# Shaping a minibinder against ribosomal protein eS6

The target was small ribosomal subunit protein eS6 from Halolamina, possibly a single domain of it.

Target sequence: MAELKLVVSDPDTGNTYQTEVDGQDANRFLGRSLGEEVDGDVVGLSESTLKLTGGSDAAGRPMREDVAGSDLKQLLLEGGVGYHPEKDGERRRVTVRGAEFSEESAQVNAMVLGDEDVAAAFGEGDDEDAE

Starting binder sequence: DRRREEAERKFEEFLEEVMEVFRGGDFEKFLDILIEFFNELGEIMGDNEYLVDLFNEFFDTFTYYLYSDEDKEEMAELLREDMEEKFEEFLRAA

The two are predicted to dock like this:
């Protein structure tokens, strides 16, 4: 059974949570691609969805939304990550994984779309509501 | 500005840990320190629409440089500069 580390960001609070899913819950991500949405039931957010924003395999090789499939590809890139390296037409070889999640995936980054209490779903709810 | 100073202090601590982890190639430890840092940053900055964007930018930046086939020490320096730039942009926007 594949295990996935699921990193969930809540844009309403700025907080980020992590959990591990396996078995059928992990299988919900197989075949999905970056930019797609998955039902939030997998983390107890039944009225929310998770937008898949990133991911990696177990070695940490990043997934790219613009690369089809789930296989490793070696790309020549001229930047596009931020800081501007040498400007003389230099390109860099980067090994990436395609945008589709597979059994090779080890980590999924997702953003919550919805208004549910994400902290409560991850067992980190504040006592402020109870007190 | 006290929030900004506290955020900058936490970022400096975080970045030092990131640099050690990057040189060791330990992606799982990077995820642990990244998540911890963003939860601390969220407590410091409060409800901020740019935090999720910054998280994804740091994640992508680290993994991009980690698996570049270039000189590791050169990539470490670019990683540090890129994350510092992204953090400063975040602070200006927040």
């Amino acid at each position: 059974m594949a295990e996935l580390k699921l990193v969930v960001s809540d844009p309403d609070t700025g907080n980020t949570y992590q959990t591990e899913v396996d078995g059928q819950d992990a299988n919900r991500f197989l075949g999905r691609s970056l930019g797609e949405e998955v039902d939030g039931d997998v983390v107890g957010l039944s009225e929310s969805t998770l937008k898949l924003t990133g991911g990696s395999d177990a070695a940490g090789r990043p997934m790219r939304e613009d690369v089809a499939g789930s296989d490793l590809k070696q790309l020549l890139l001229e930047g596009g990550v931020g800081y501007h390296p040498e400007k003389d037409g230099e390109r860099r070889r980067v090994t990436v994984r395609g945008a589709e999640f597979s059994e090779e995936s080890a980590q999924v980054n997702a953003m919550v779309l919805g208004d549910e209490d994400v902290a409560a779903a991850f067992g980190e709810g504040d006592d402020e509501d109870a007190e | 500005d006290r929030r900004r100073e506290e955020a900058e202090r936490k970022f400096e601590e975080f970045l030092e840990e990131v640099m050690e982890v990057f040189r060791g190639g330990d992606f799982e430890k990077f995820l642990d320190i990244l998540i911890e840092f963003f939860n601390e940053l969220g407590e410091i900055m409060g409800d901020n629409e740019y935090l999720v964007d910054l998280f994804n930018e740091f994640f992508d930046t680290f993994t991009y440089y980690l698996y570049s086939d270039e000189d590791k020490e050169e990539m470490a320096e670019l990683l540090r500069e890129d994350m510092e730039e992204k953090f400063e942009e975040f602070l200006r926007a927040a």

Every structure and every effect on binding described here was computed, and none was measured.

## The end of helix 3 and the flank of helix 2

The first variant combined D47Y and Y67N, and predicted affinity stayed about the same. In a binder loop, D47 had only grazed target P11, D12 and T13, whereas tyrosine rested against P11 and D12. On helix 3, binder Y67 had lain along target A59, G60 and R61 and hydrogen-bonded to the A59 backbone. Asparagine bonded to the G60 backbone instead and still touched R61, while binder Y64 gained a hydrogen bond to target R64. Gains and losses may have cancelled, and the starting sequence remained the working design.

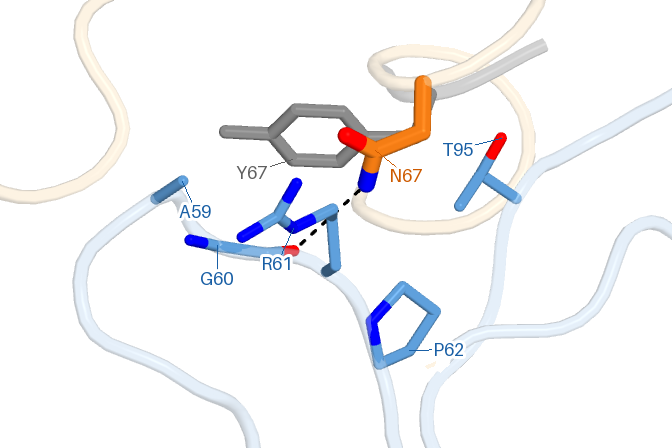
Y67N near target A59, G60, R61, P62 and T95, with the old side chain in gray, the new one in orange and target residues in blue. Here and below, any dashes link polar atoms that lie close in one sampled model; only those that persist from model to model count as bonds in the text.

With Y64R and Y67F, both on helix 3, predicted affinity decreased, and the pair was dropped. Binder Y64 had sat against target L77 and V94, a nonpolar surface likely to suit a charged arginine poorly, and phenylalanine removed the hydroxyl of binder Y67. The variant could not be placed reliably on the target, and either substitution could have been responsible.

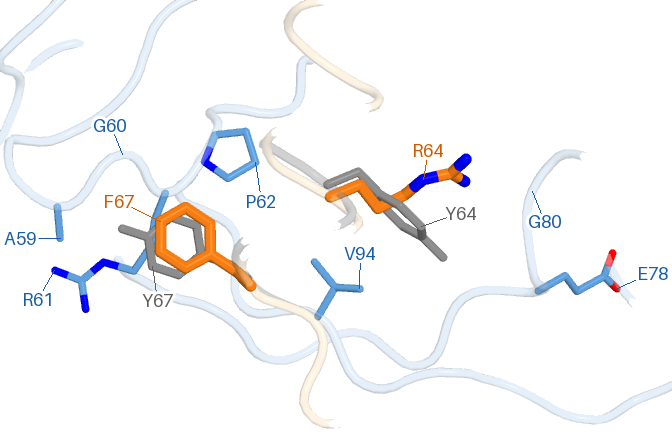
Y67F and Y64R with target A59, G60, R61, P62, E78, G80 and V94.

L31W, on its own, decreased predicted affinity and was not kept. This helix 2 leucine had touched Q107 on a target strand. The new arrangement was uncertain, but a reasonable inference is that tryptophan was too bulky for the space.

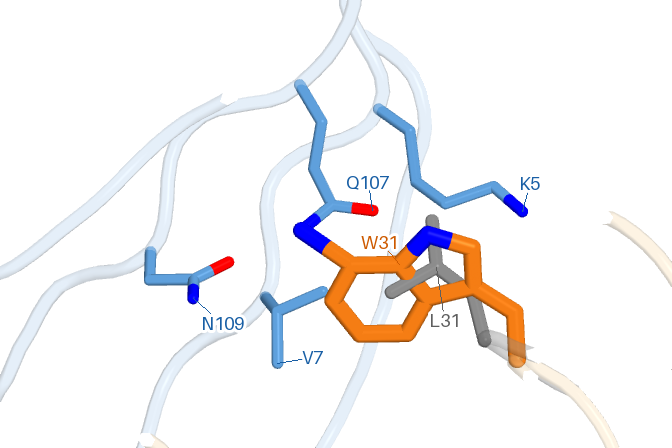
L31W beside target K5, V7, Q107 and N109.

## The loops and the helices beside them

E70M left predicted affinity essentially unchanged, so the working design stood. Binder E70, in the loop before helix 4, had leaned on target R92. Its negative charge seemed dispensable, although no trustworthy model showed what methionine did instead.

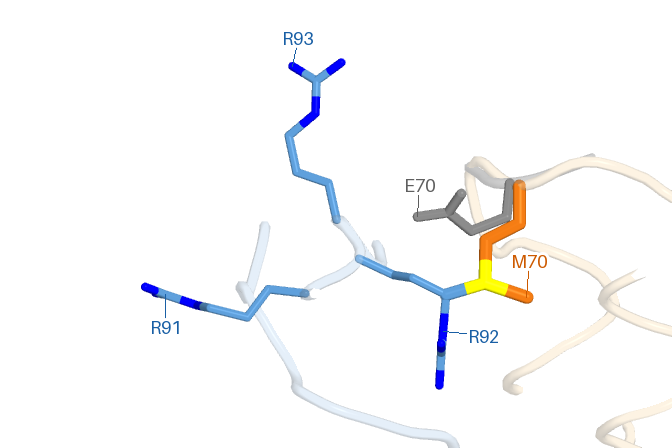
E70M beside target R91, R92 and R93.

Pairing E70D with D82P also made little difference to predicted affinity, and neither was adopted. Aspartate retained the charge of the side chain that had met target R92, with a shorter reach. Binder D82, on helix 4, had only brushed target G82 and Y83. Proline usually strains a helix, yet no net penalty appeared, and the modelled complex was too uncertain to say why.

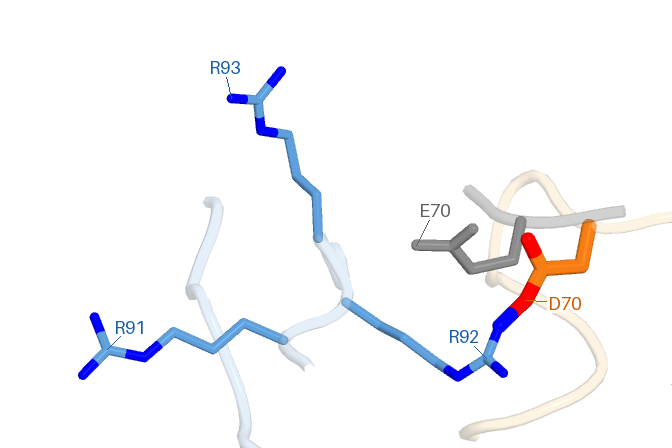
E70D with target R91, R92 and R93.

The next variant carried D47R and M75K, and predicted affinity again held roughly level. Binder D47 had been at the fringe of target P11 to T13, while binder M75, on helix 4, had contacted target R92. Arginine might attract target D12 and lysine might repel R92, but without a dependable structure this was speculation. The working design did not change.

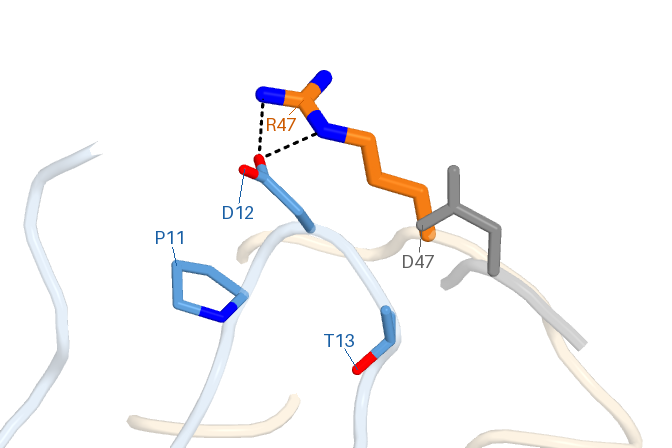
D47R near target P11, D12 and T13.

L31V together with E49R increased predicted affinity, and this variant became the working design. Valine preserved the contact with target Q107, and the arginine, at a binder loop position that had made no lasting contact, just reached target P11. Binder Y64 gained a hydrogen bond to target R64, while binder N56 lost its bond to target T53 and binder F59 lost touch with Q107. A preference for a compact residue at binder position 31 would fit the tryptophan result too, but the credit could not be divided between the substitutions.

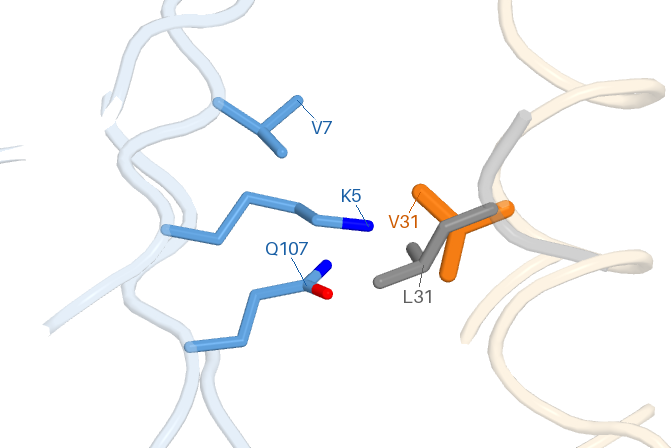
L31V beside target K5, V7 and Q107.

F27M and F55D brought a large decrease in predicted affinity and were discarded. On helix 2, binder F27 had covered target S56 and G60, and on helix 3, binder F55 had covered target V7 and T16. No reliable placement emerged for the variant. Burying aspartate against those strand residues would probably be costly, since a charge gives up water there without an obvious partner, though losing the ring at binder position 27 may also have mattered.

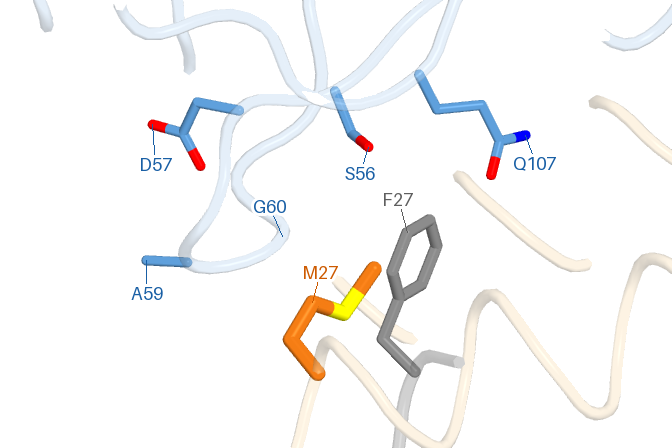
F27M with target S56, D57, A59, G60 and Q107.

When D69E was combined with L78H, predicted affinity decreased sharply, and the working design was retained. Binder loop residue D69 had nestled against target R93, forming both a salt bridge and a hydrogen bond between backbones. Binder L78, on helix 4, had only skimmed target H84. The longer glutamate may have upset the loop geometry, or histidine may have disturbed the binder's own packing, but the model was too doubtful to distinguish these possibilities.

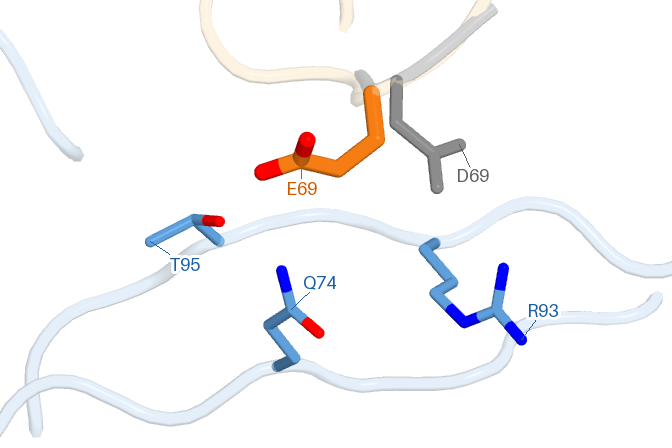
D69E, with the variant laid onto the earlier design's pose, near target Q74, R93 and T95.

E74D and D82N, both on helix 4, produced a steep decrease in predicted affinity and were set aside. In the working design, binder E74 formed a salt bridge with target R92, and binder D82 lay against target G82. The new contacts could not be established. Since proline at position 82 had been tolerated, suspicion fell on the shorter aspartate failing to reach R92, although that earlier variant had a different background.

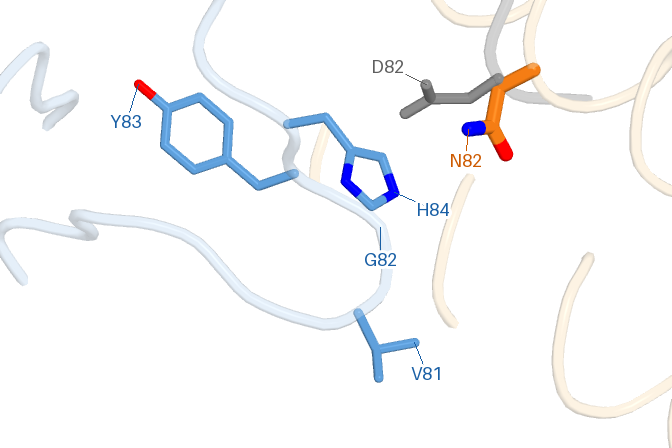
D82N beside target V81, G82, Y83 and H84.

## Along helix 3 and its borders

N48P with Y64L increased predicted affinity, and both were carried forward. Binder loop residue N48 had hardly met target T13 and G14, whereas proline settled against target D12 and T13 and may have stiffened the loop. Binder Y64 had by now been touching target P62, V94 and V96 and hydrogen-bonding to R64. Leucine gave up that bond and sat against target L77 and V94, a plausible match of nonpolar surfaces that would also fit the earlier arginine result. Binder N39 additionally came against target N15. Neither substitution was tested alone.

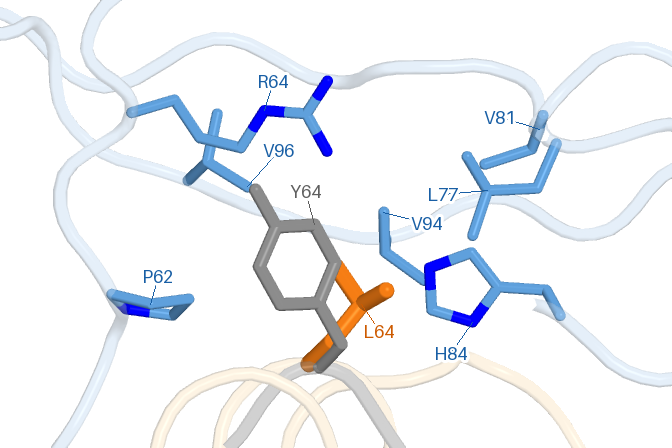
Y64L among target P62, R64, L77, V81, H84, V94 and V96.

A variant bearing G42A, D60F, S68I and E85R showed an increase in predicted affinity and became the working design. Of the replaced binder residues, only S68 had made even a faint regular contact, with target R93 and V94. Now A42 on helix 2 met target G14, and F60 on helix 3 lay against target P62, R64 and V81. Loop residue I68 rested on target V94, and R85 on helix 4 reached target H84.

Elsewhere, binder V31 registered contact with target Q107 again and binder T61 met target G82, while binder E70 slipped off target R92. The group probably helped by widening the interface, largely with nonpolar surface, but no single member could be credited.

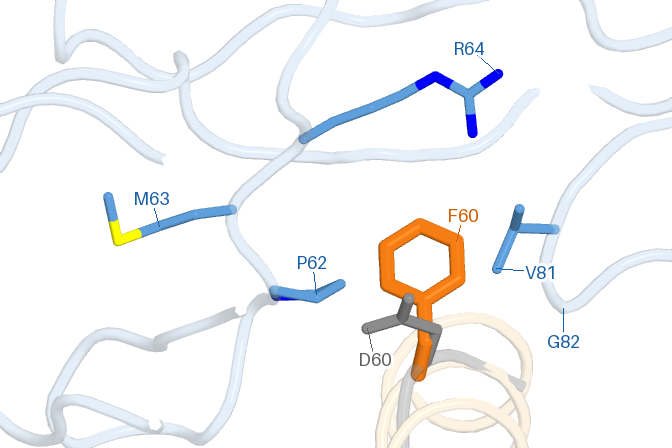
D60F with target P62, M63, R64, V81 and G82.

After F55L and T63M, both on helix 3, predicted affinity increased, and the pair joined the working design. Leucine held on to target T16 but gave up the ring's contact with V7. Unlike the aspartate tried earlier, it kept the site nonpolar. Methionine extended threonine's contact with target P62 to include G60. Binder N56 recovered its hydrogen bond to target T53 and binder F59 returned to target Q107, while binder N39 and L64 parted from target N15 and L77, respectively. These scattered changes suggested that the helix had settled a little differently.

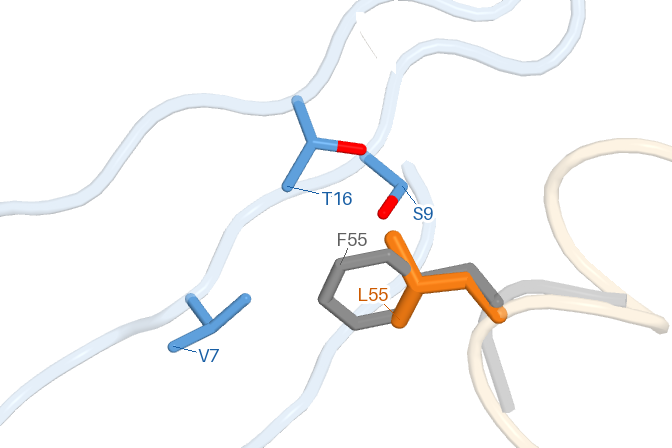
F55L beside target V7, S9 and T16.

Introducing N56P and F60H decreased predicted affinity, so neither was kept. Proline still touched target T53 but could not supply asparagine's hydrogen bond, and it may have distorted helix 3. Histidine stayed against target R64 but lost phenylalanine's contact with P62. Binder D32 also lost a hydrogen bond to target Q18. New contacts from binder L64 to target L77 and binder I68 to target R92, plus a hydrogen bond from binder Y65 to the target H84 backbone, evidently did not compensate.

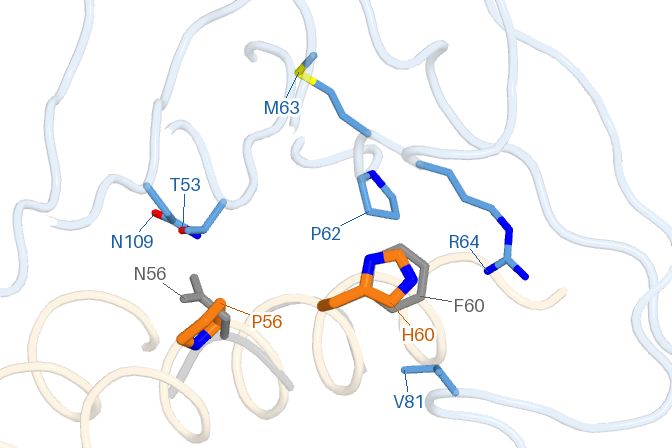
F60H and N56P with target T53, P62, M63, R64, V81 and N109.

## Beyond the rim of the interface

D1S increased predicted affinity and was taken into the working design. Neither residue at the binder's N terminus made a persistent contact with the target, so the contacts did not explain this result.

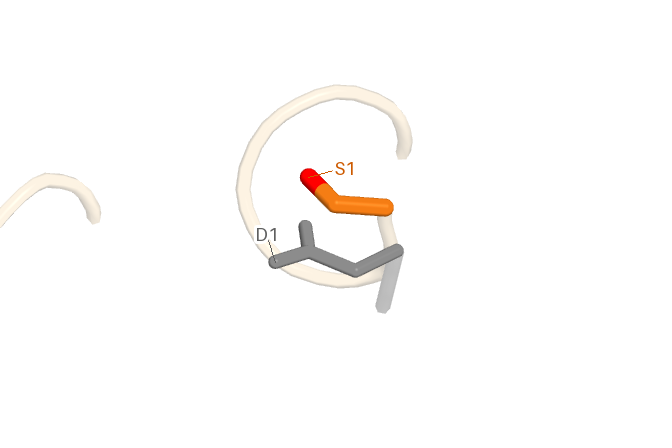
D1S, with no target residue close enough to be drawn.

With G46D and R80K, predicted affinity was about the same, and the working design stayed as it was. Binder position 46, in a loop, and position 80, on helix 4, had no sustained contact with the target before or after, which was consistent with the neutral outcome.

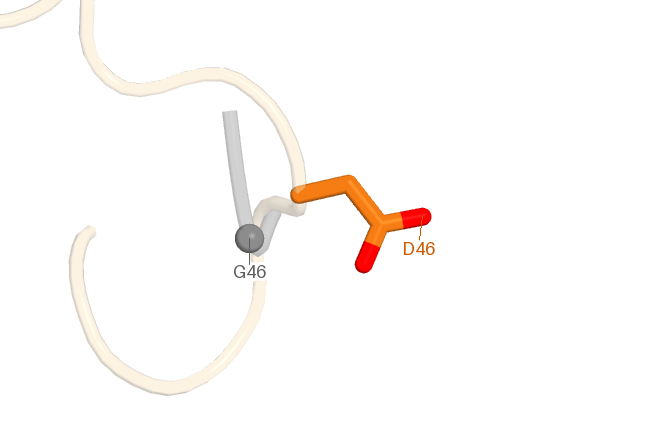
G46D, with no target residue near enough to be shown.

## The interface as a whole

The best design was the one completed by D1S, and its predicted affinity was far above that of the start. It also carried L31V, G42A, N48P, E49R, F55L, D60F, T63M, Y64L, S68I and E85R, and its interface was modelled with confidence.

Final binder sequence: SRRREEAERKFEEFLEEVMEVFRGGDFEKFVDILIEFFNELAEIMGDPRYLVDLLNEFFFTFMLYLYIDEDKEEMAELLREDMERKFEEFLRAA

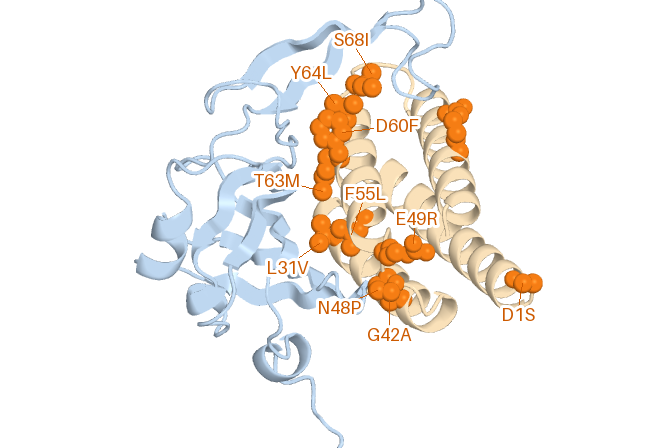
The whole final complex, with the target in pale blue, the binder in pale orange and side chains that differ from the start as orange spheres.

The predictions favored a largely nonpolar helix 3 as the center of the interface. Binder V52, L55, F59 and L64 lay on the target's strands, while binder F60, M63 and Y67 covered the target loop from A59 to R64. Helix 2 supported them with an aromatic F27, a compact V31, an aliphatic I35 and a small A42. Binder P48, I68 and R85 extended the edges.

The favored polar side chains had specific partners. Binder D32 and N56 hydrogen-bonded to target Q18 and T53, respectively, and binder N39, Y65 and Y67 bonded to the target's backbone. Binder E70 and E74 formed salt bridges with target R92, although E70 had earlier appeared replaceable.

The clearest thing to avoid in the binder was tryptophan at position 31. With less certainty, because the substitutions came in pairs, the predictions also argued against charge at 55 or 64, proline at 56, histidine at 60 or 78, and replacing F27. Even conservative changes to D69 or E74 deserved caution. Overall, they favored broad coverage by well-fitted nonpolar side chains, bordered by polar groups with the reach to meet their partners.